Interviewer: What is the target?

Designer: A RelE/ParE family toxin from a type II toxin-antitoxin system in Chitinophagaceae, possibly just one domain of it. The site spans two helices and a neighbouring strand. Everything I say about structure and binding comes from computed models, with nothing measured.

Interviewer: The target sequence is: MAFKYILLEGAQIDYEESLQWYTVRSGTAAVNFIKAMEAAMNLICANPKRWRNKYKNYHELGLRKYPFSIIYIIDAEKELVIVTSVYHHRRTPKKRYNK

Our first reference, a 94-residue minibinder, is: MEKKKKLAKAVAAGLRIHNKMRSSEGGELLSDIFEEIKKFLEYLKKLKEVKDSNGELLLFFKFMLERLKKAAKGNEEAIKLIDEAIEMIDKLLQ

Predicted starting complex, target first:
């Protein structure tokens, strides 16, 4: 059955900050962002291992129409998805290589 | 202005409640959420009126609070606080 999820404090703050950004633009944009996040979380919780495992035990699901990804790990024994970050694609460390 | 910042803080507090509701831990859920509901209500009280698309956002949180109220059955303190927040949202939407 579907896993449950929690957000670590850092991921919760990421999500709150992103939502606040949309809220300043419009309430409709904020509601649509919440709906997109809920849909993504439902997909993750329905089949946590389906989505890309890019680094160690971290999985990633990108939001289709938004420049955000949900990064999570899986606690299979507790049937729990642990969201570790909600990051904006333009702020990923990979885009900021200093050579 | 400060009006947008105050709304954004209320929304952040509401989101935190929403996400904690997705957890299945009943008793600990209510104790964890109680303080967040207080913060949400405090931010709502700082708002004046909410129009247009921002009203849609407050309606989202009102429905969330109605669901939380059902989960809080038997907890009079929590129900009182939730009802106060719902009433504040209703006033803001008028």

How does it sit?

Designer: Its first helix lies along the target's Gln12 to Val24, while its third covers the target's Gly27 to Ile34.

Interviewer: The first round changes the binder by p.Lys4Asn + p.Asn19Arg. What do the original residues touch?

Designer: Lys4 rests on target Val24, and Asn19 hydrogen-bonds to target Gln12 beside Tyr15. Computed binding goes down. Asn4 keeps its contact, and Arg19 still bonds to Gln12, but trades Tyr15 for the target's Tyr5 and Leu7. Arginine may be too long here, though either swap could be responsible.

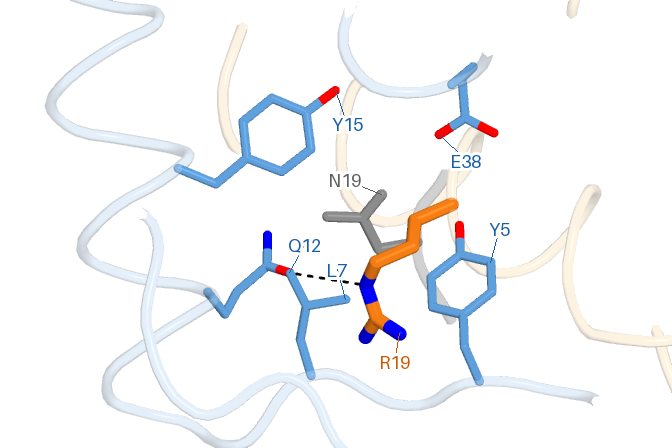
Binder p.Asn19Arg, with the old side chain gray, the new one orange, and target Tyr5, Leu7, Gln12, Tyr15 and Glu38 blue. These views use one predicted model apiece and draw its polar contacts as dashes; the discussion ignores those that don't recur across predictions.

Interviewer: What about p.Asn54Thr + p.Leu57Phe?

Designer: Asn54 bonds to the backbone of target Gly27, and Leu57 nestles among target Thr23, Gly27, Ala30 and Val31. This is a far poorer predicted binder. Thr54 loses the bond and Phe57 retains only Val31, suggesting that a rigid ring fits this shallow patch badly.

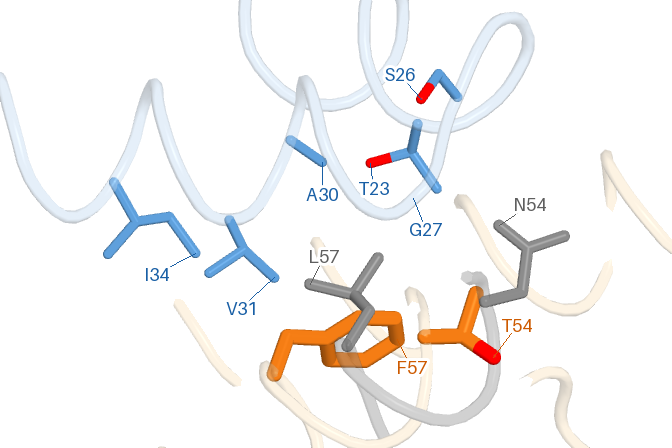
Binder p.Asn54Thr + p.Leu57Phe near target Thr23, Gly27, Ala30 and Val31.

Interviewer: And p.Leu15Asp + p.Asn19Leu?

Designer: Leu15 lies against target Tyr15, Glu16 and Leu19, and Asn19 bonds to target Gln12. The pair is expected to reduce affinity sharply. Asp15 bonds to Tyr15 but brings charge beside the target's Leu19 and Ile34, probably at a cost in shed water. Leu19 on the binder cannot bond to Gln12, and binder Arg16 loses its salt bridge to target Glu9.

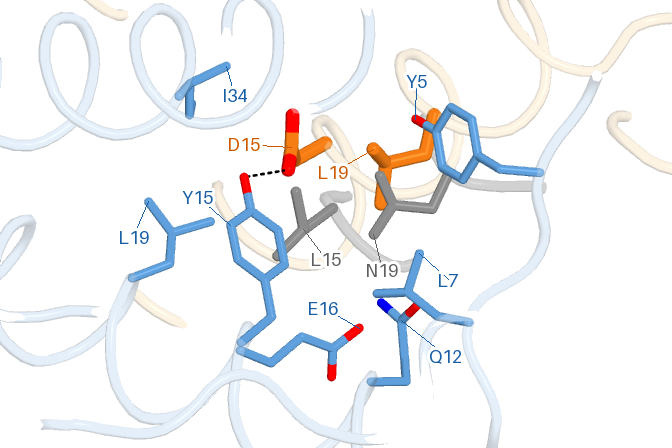
Binder p.Leu15Asp + p.Asn19Leu beside target Gln12, Tyr15, Leu19 and Ile34.

Interviewer: How does p.Leu15Arg + p.Glu56Lys fare?

Designer: This replaces the same leucine, along with a glutamate that bonds to target Thr28. It underperforms badly in silico. Arg15 reaches target Gln12, but Lys56 loses the Thr28 bond, and the bridge to target Glu9 goes again. A new hydrogen bond apparently cannot offset these losses plus a charge on a greasy surface.

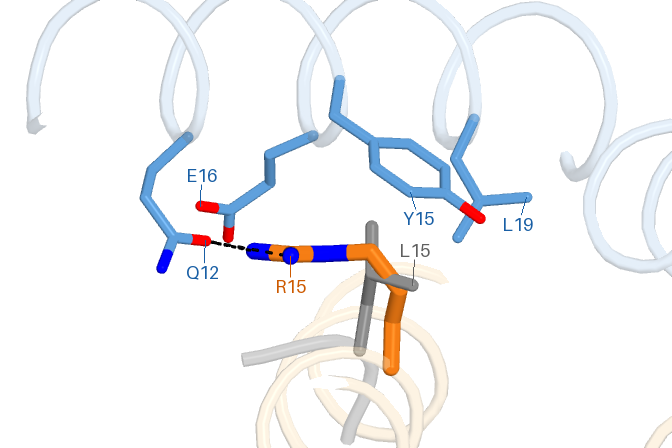
Binder p.Leu15Arg with target Gln12, Tyr15, Glu16 and Leu19.

Interviewer: Next is p.Lys4Arg + p.Ala12Leu + p.Leu57Phe.

Designer: Lys4 meets target Val24, Ala12 meets target Glu16 and Gln20, and Leu57 covers the patch around target Ala30. Computed binding goes down steeply. Arg4 keeps Val24, Leu12 loses Gln20, and Phe57 touches only Gly27. Phenylalanine has shed contacts in both settings, so I suspect it, though bulk at 12 may contribute.

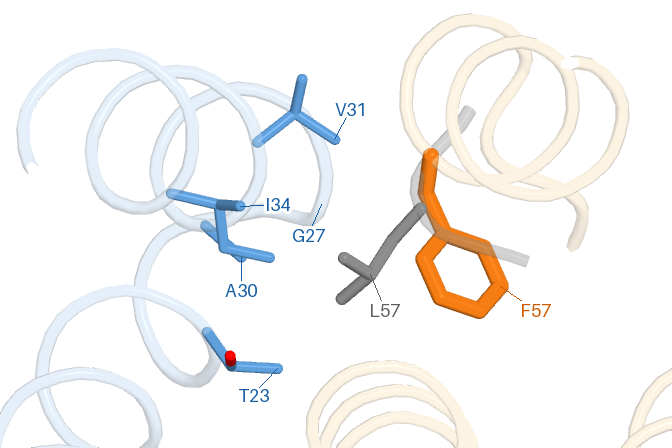
Binder p.Leu57Phe facing target Thr23, Gly27, Ala30, Val31 and Ile34.

Interviewer: What happens with p.Met21Tyr + p.Leu47Phe?

Designer: Neither original residue has a lasting contact with the target. The variant is a poorer predicted binder. The new rings make none either, so contacts don't explain it; perhaps they disturb the binder's own packing.

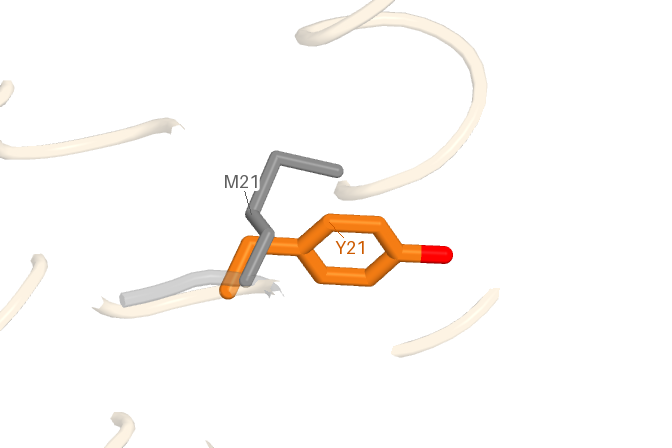
Binder p.Met21Tyr, with no target residue near enough to draw.

Interviewer: Then p.Leu15His + p.Ser24Glu + p.Ser53Asp?

Designer: Leu15 sits against target Tyr15, Glu16 and Leu19, Ser24 grazes target Lys4, and Ser53 bonds to the backbone of target Gly27. Together the swaps are expected to reduce affinity greatly. His15 bonds to Tyr15, Glu24 leans on Lys4, and Asp53 moves its bonding to target Thr28. Polarity at 15 is again a plausible cause, but it isn't isolated.

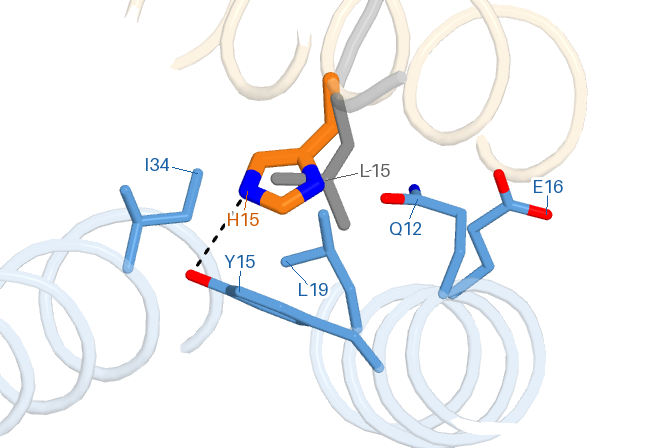
Binder p.Leu15His among target Tyr15, Glu16, Leu19 and Ile34.

Interviewer: What of p.Lys5Ile + p.Leu44Lys?

Designer: Neither Lys5 nor Leu44 steadily touches the target. Computed binding goes down a long way, and the binder can't be placed reliably. Lysine in place of a possibly buried leucine might unsettle the fold, but that is conjecture.

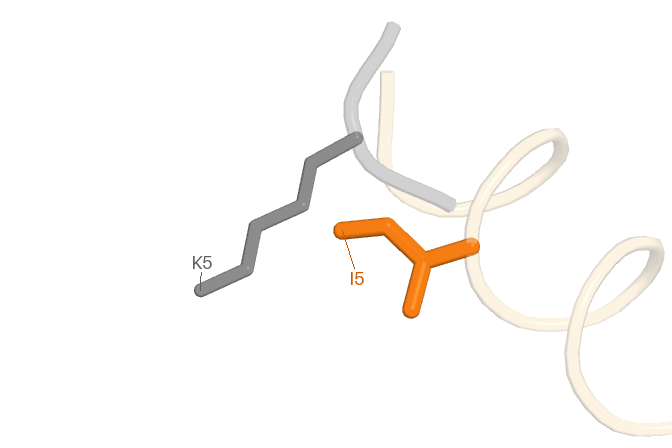
Binder p.Lys5Ile, overlaid on the earlier design's pose, with no target residue close enough to show.

Interviewer: And p.Arg22Lys + p.Leu57Asp?

Designer: Arg22 touches target Tyr5, forms a salt bridge with Glu38 and bonds to Asn42. Leu57 covers target Ala30 and Val31. The result underperforms severely in silico, with no trustworthy arrangement from which to read contacts. I suspect the aspartate, which would bring charge to a largely nonpolar patch.

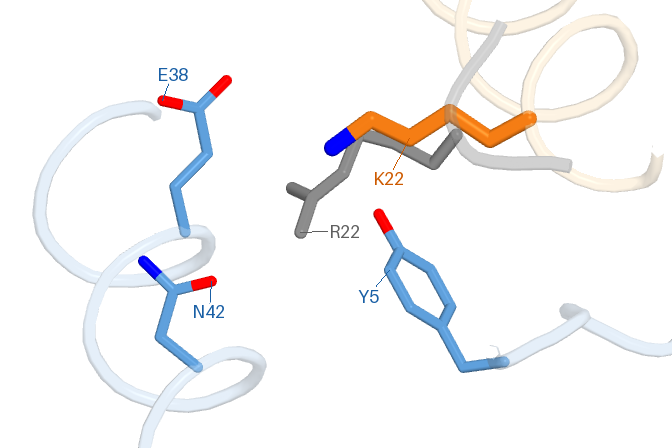
Binder p.Arg22Lys near target Tyr5, Glu38 and Asn42.

Interviewer: What does p.Asn19Gln + p.Ser24Asp do?

Designer: Asn19 bonds to target Gln12, and Ser24 skims target Lys4. Computed binding is essentially unchanged, so the reference stays. Gln19 bonds to target Tyr5 and Glu38 instead, still touching Gln12 and Tyr15, while Asp24 rests against Lys4. This polar corner seems to accept either amide.

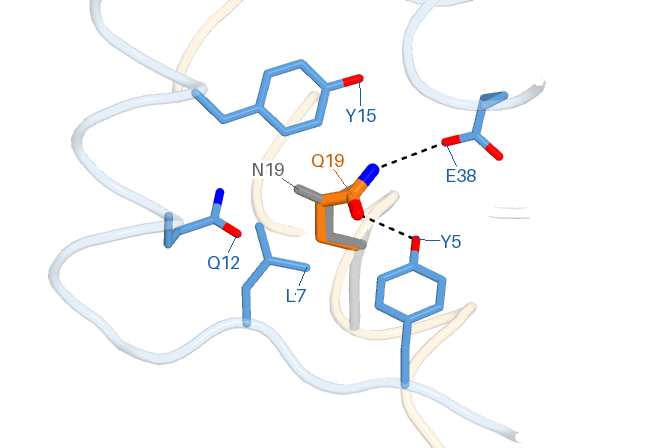
Binder p.Asn19Gln with target Tyr5, Gln12, Tyr15 and Glu38.

Interviewer: Now p.Ala8Arg + p.Ser24Lys + p.Met88Glu.

Designer: Ala8 touches target Gln20 and bonds to it through the backbone, Ser24 brushes target Lys4, and Met88 makes no regular contact. This variant outperforms the reference in silico and replaces it. Arg8 lies against Gln20, while Lys24 and Glu88 stay clear of the target. Binder Leu15 gains target Ile34, and binder Ser53 now bonds backbone to backbone with target Gly27. Slightly different seating may help, but no swap can be singled out.

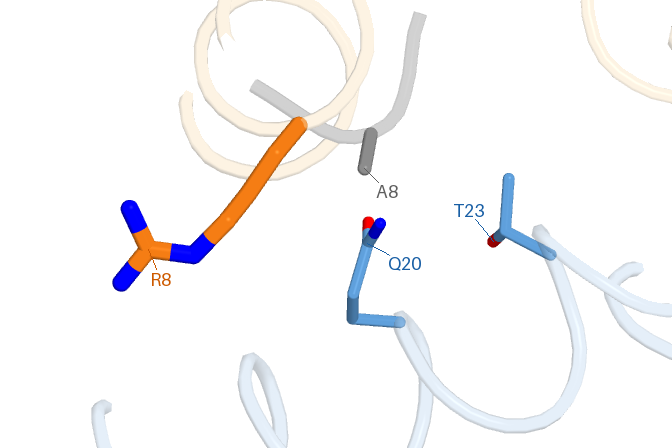
Binder p.Ala8Arg beside target Gln20 and Thr23.

Interviewer: From there, p.Arg8Ala + p.His18Tyr?

Designer: Arg8 rests against target Gln20. His18 touches target Ile34 and Glu38, bonding to the latter. Computed binding goes down. Ala8 still meets Gln20, and Tyr18 keeps the Glu38 bond but loses the snug contact around it. Binder Leu15 also loses Ile34. The larger ring may fit less well, or the arginine may be missed.

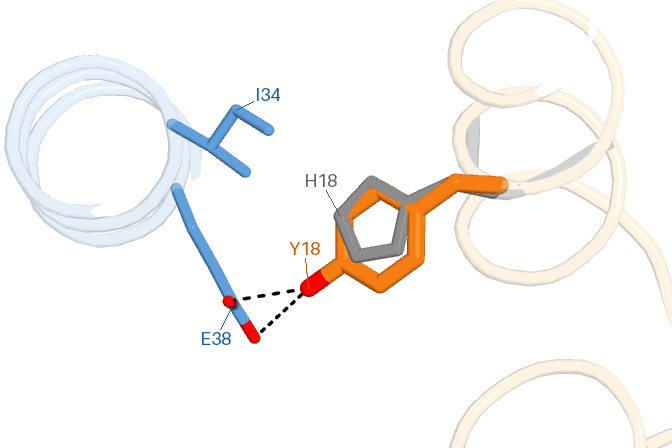
Binder p.His18Tyr next to target Ile34 and Glu38.

Interviewer: How about p.Arg22Ala + p.Asn54Asp?

Designer: In this reference Arg22 touches target Tyr5 and bonds to Asn42, while Asn54 only skims target Thr23, Ser26 and Gly27. The pair is expected to enhance affinity and becomes the reference. Ala22 keeps Tyr5, Asp54 bonds to the Gly27 backbone, and binder Arg8 gains a bond to target Gln20. A carboxylate suits an exposed backbone amide, and a smaller residue at 22 may let the helix settle; either could matter.

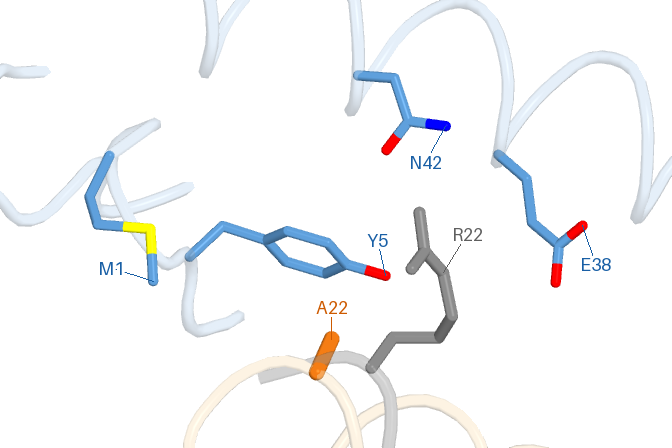
Binder p.Arg22Ala near target Tyr5, Glu38 and Asn42.

Interviewer: What about p.Lys3His + p.Leu15Ile + p.Ser23Pro?

Designer: Lys3 grazes target Val24, Leu15 meets target Tyr15, Glu16 and Leu19, and Ser23 touches target Ile6. The swaps give a poorer predicted binder. His3 makes no lasting contact, Ile15 exchanges Glu16 for target Ile34, and Pro23 keeps Ile6. Isoleucine's branching may alter the fit, or proline may strain the helix end.

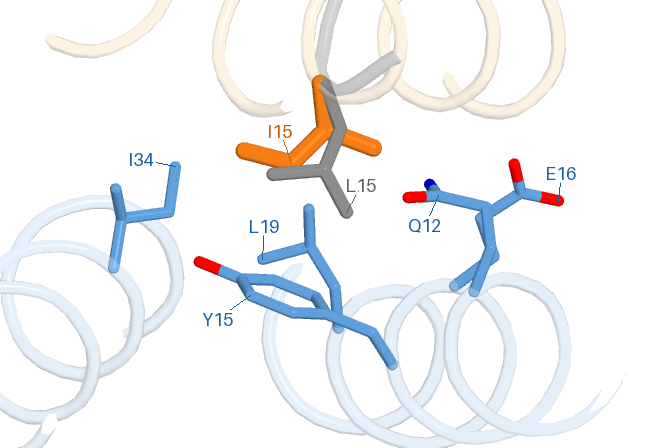
Binder p.Leu15Ile with target Tyr15, Glu16, Leu19 and Ile34.

Interviewer: And p.Val11Met + p.Ala22Met?

Designer: Val11 sits against target Leu19, and Ala22 against target Tyr5. Computed binding goes down markedly, and the binder shifts position. Met11 moves to target Thr23, while Met22 reaches target Tyr5, Tyr15 and Met37. The binder's Leu7, Arg8 and Ala12 lose their links to target Thr23, Gln20 and Glu16, respectively. The longer side chains probably lever the helix out of place.

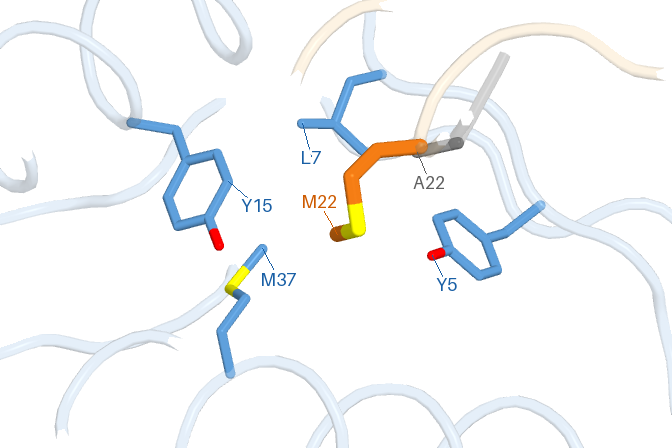
Binder p.Ala22Met near target Tyr5, Tyr15 and Met37, with the old binder overlaid on the new pose.

Interviewer: What comes of p.Ala12Val + p.Leu15Phe?

Designer: Ala12 touches target Glu16, and Leu15 touches target Tyr15, Glu16 and Leu19. The variant underperforms in silico. Val12 adds target Gln20 and Phe15 keeps leucine's partners, but binder Arg16 loses target Glu9 and Gln12, and binder His18 sits less closely against target Glu38. Extra bulk may be pushing those neighbours away.

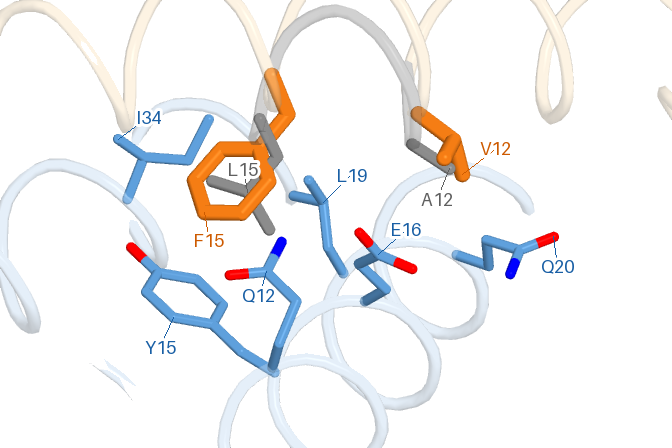
Binder p.Ala12Val + p.Leu15Phe facing target Tyr15, Glu16, Leu19 and Gln20.

Interviewer: Which design is best overall?

Designer: The one carrying p.Ala8Arg + p.Arg22Ala + p.Ser24Lys + p.Asn54Asp + p.Met88Glu. It is a far better predicted binder than the start, with a confidently modelled interface.

Its sequence is: MEKKKKLRKAVAAGLRIHNKMASKEGGELLSDIFEEIKKFLEYLKKLKEVKDSDGELLLFFKFMLERLKKAAKGNEEAIKLIDEAIEEIDKLLQ

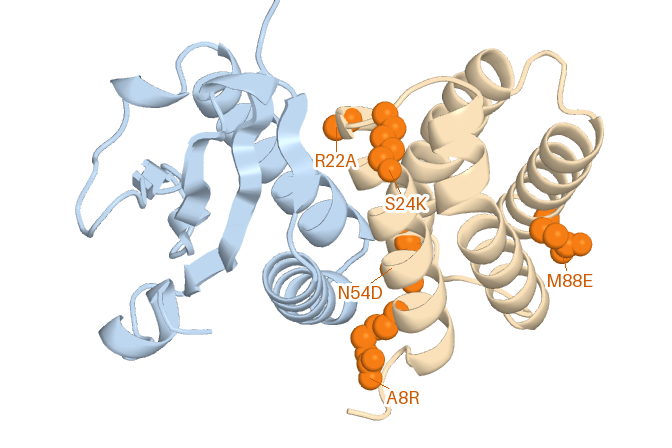
The final complex, with the target pale blue, the binder pale orange, and side chains differing from the start as orange spheres.

Interviewer: So what does this target want from a binder?

Designer: The predictions favor modestly sized nonpolar side chains in the middle: binder Val11 and Leu15 at target Leu19, Ala12 at target Glu16, and Leu57 and Phe60 over the target's Ala30, Val31 and Ile34.

Around them, they favor polar partners: binder Arg8 for target Gln20, Arg16 for Glu9 and Glu16, His18 for Glu38, an amide at 19 near Gln12, Asp54 for the Gly27 backbone, and Glu56 for Thr28. Alanine suffices at binder position 22, against target Tyr5.

They argue against polar or charged residues at binder position 15, a ring or an acid at 57, added bulk at 11 and 12, and casual changes to possible core leucines and methionines. Every round combines swaps, so each single-position preference remains an inference.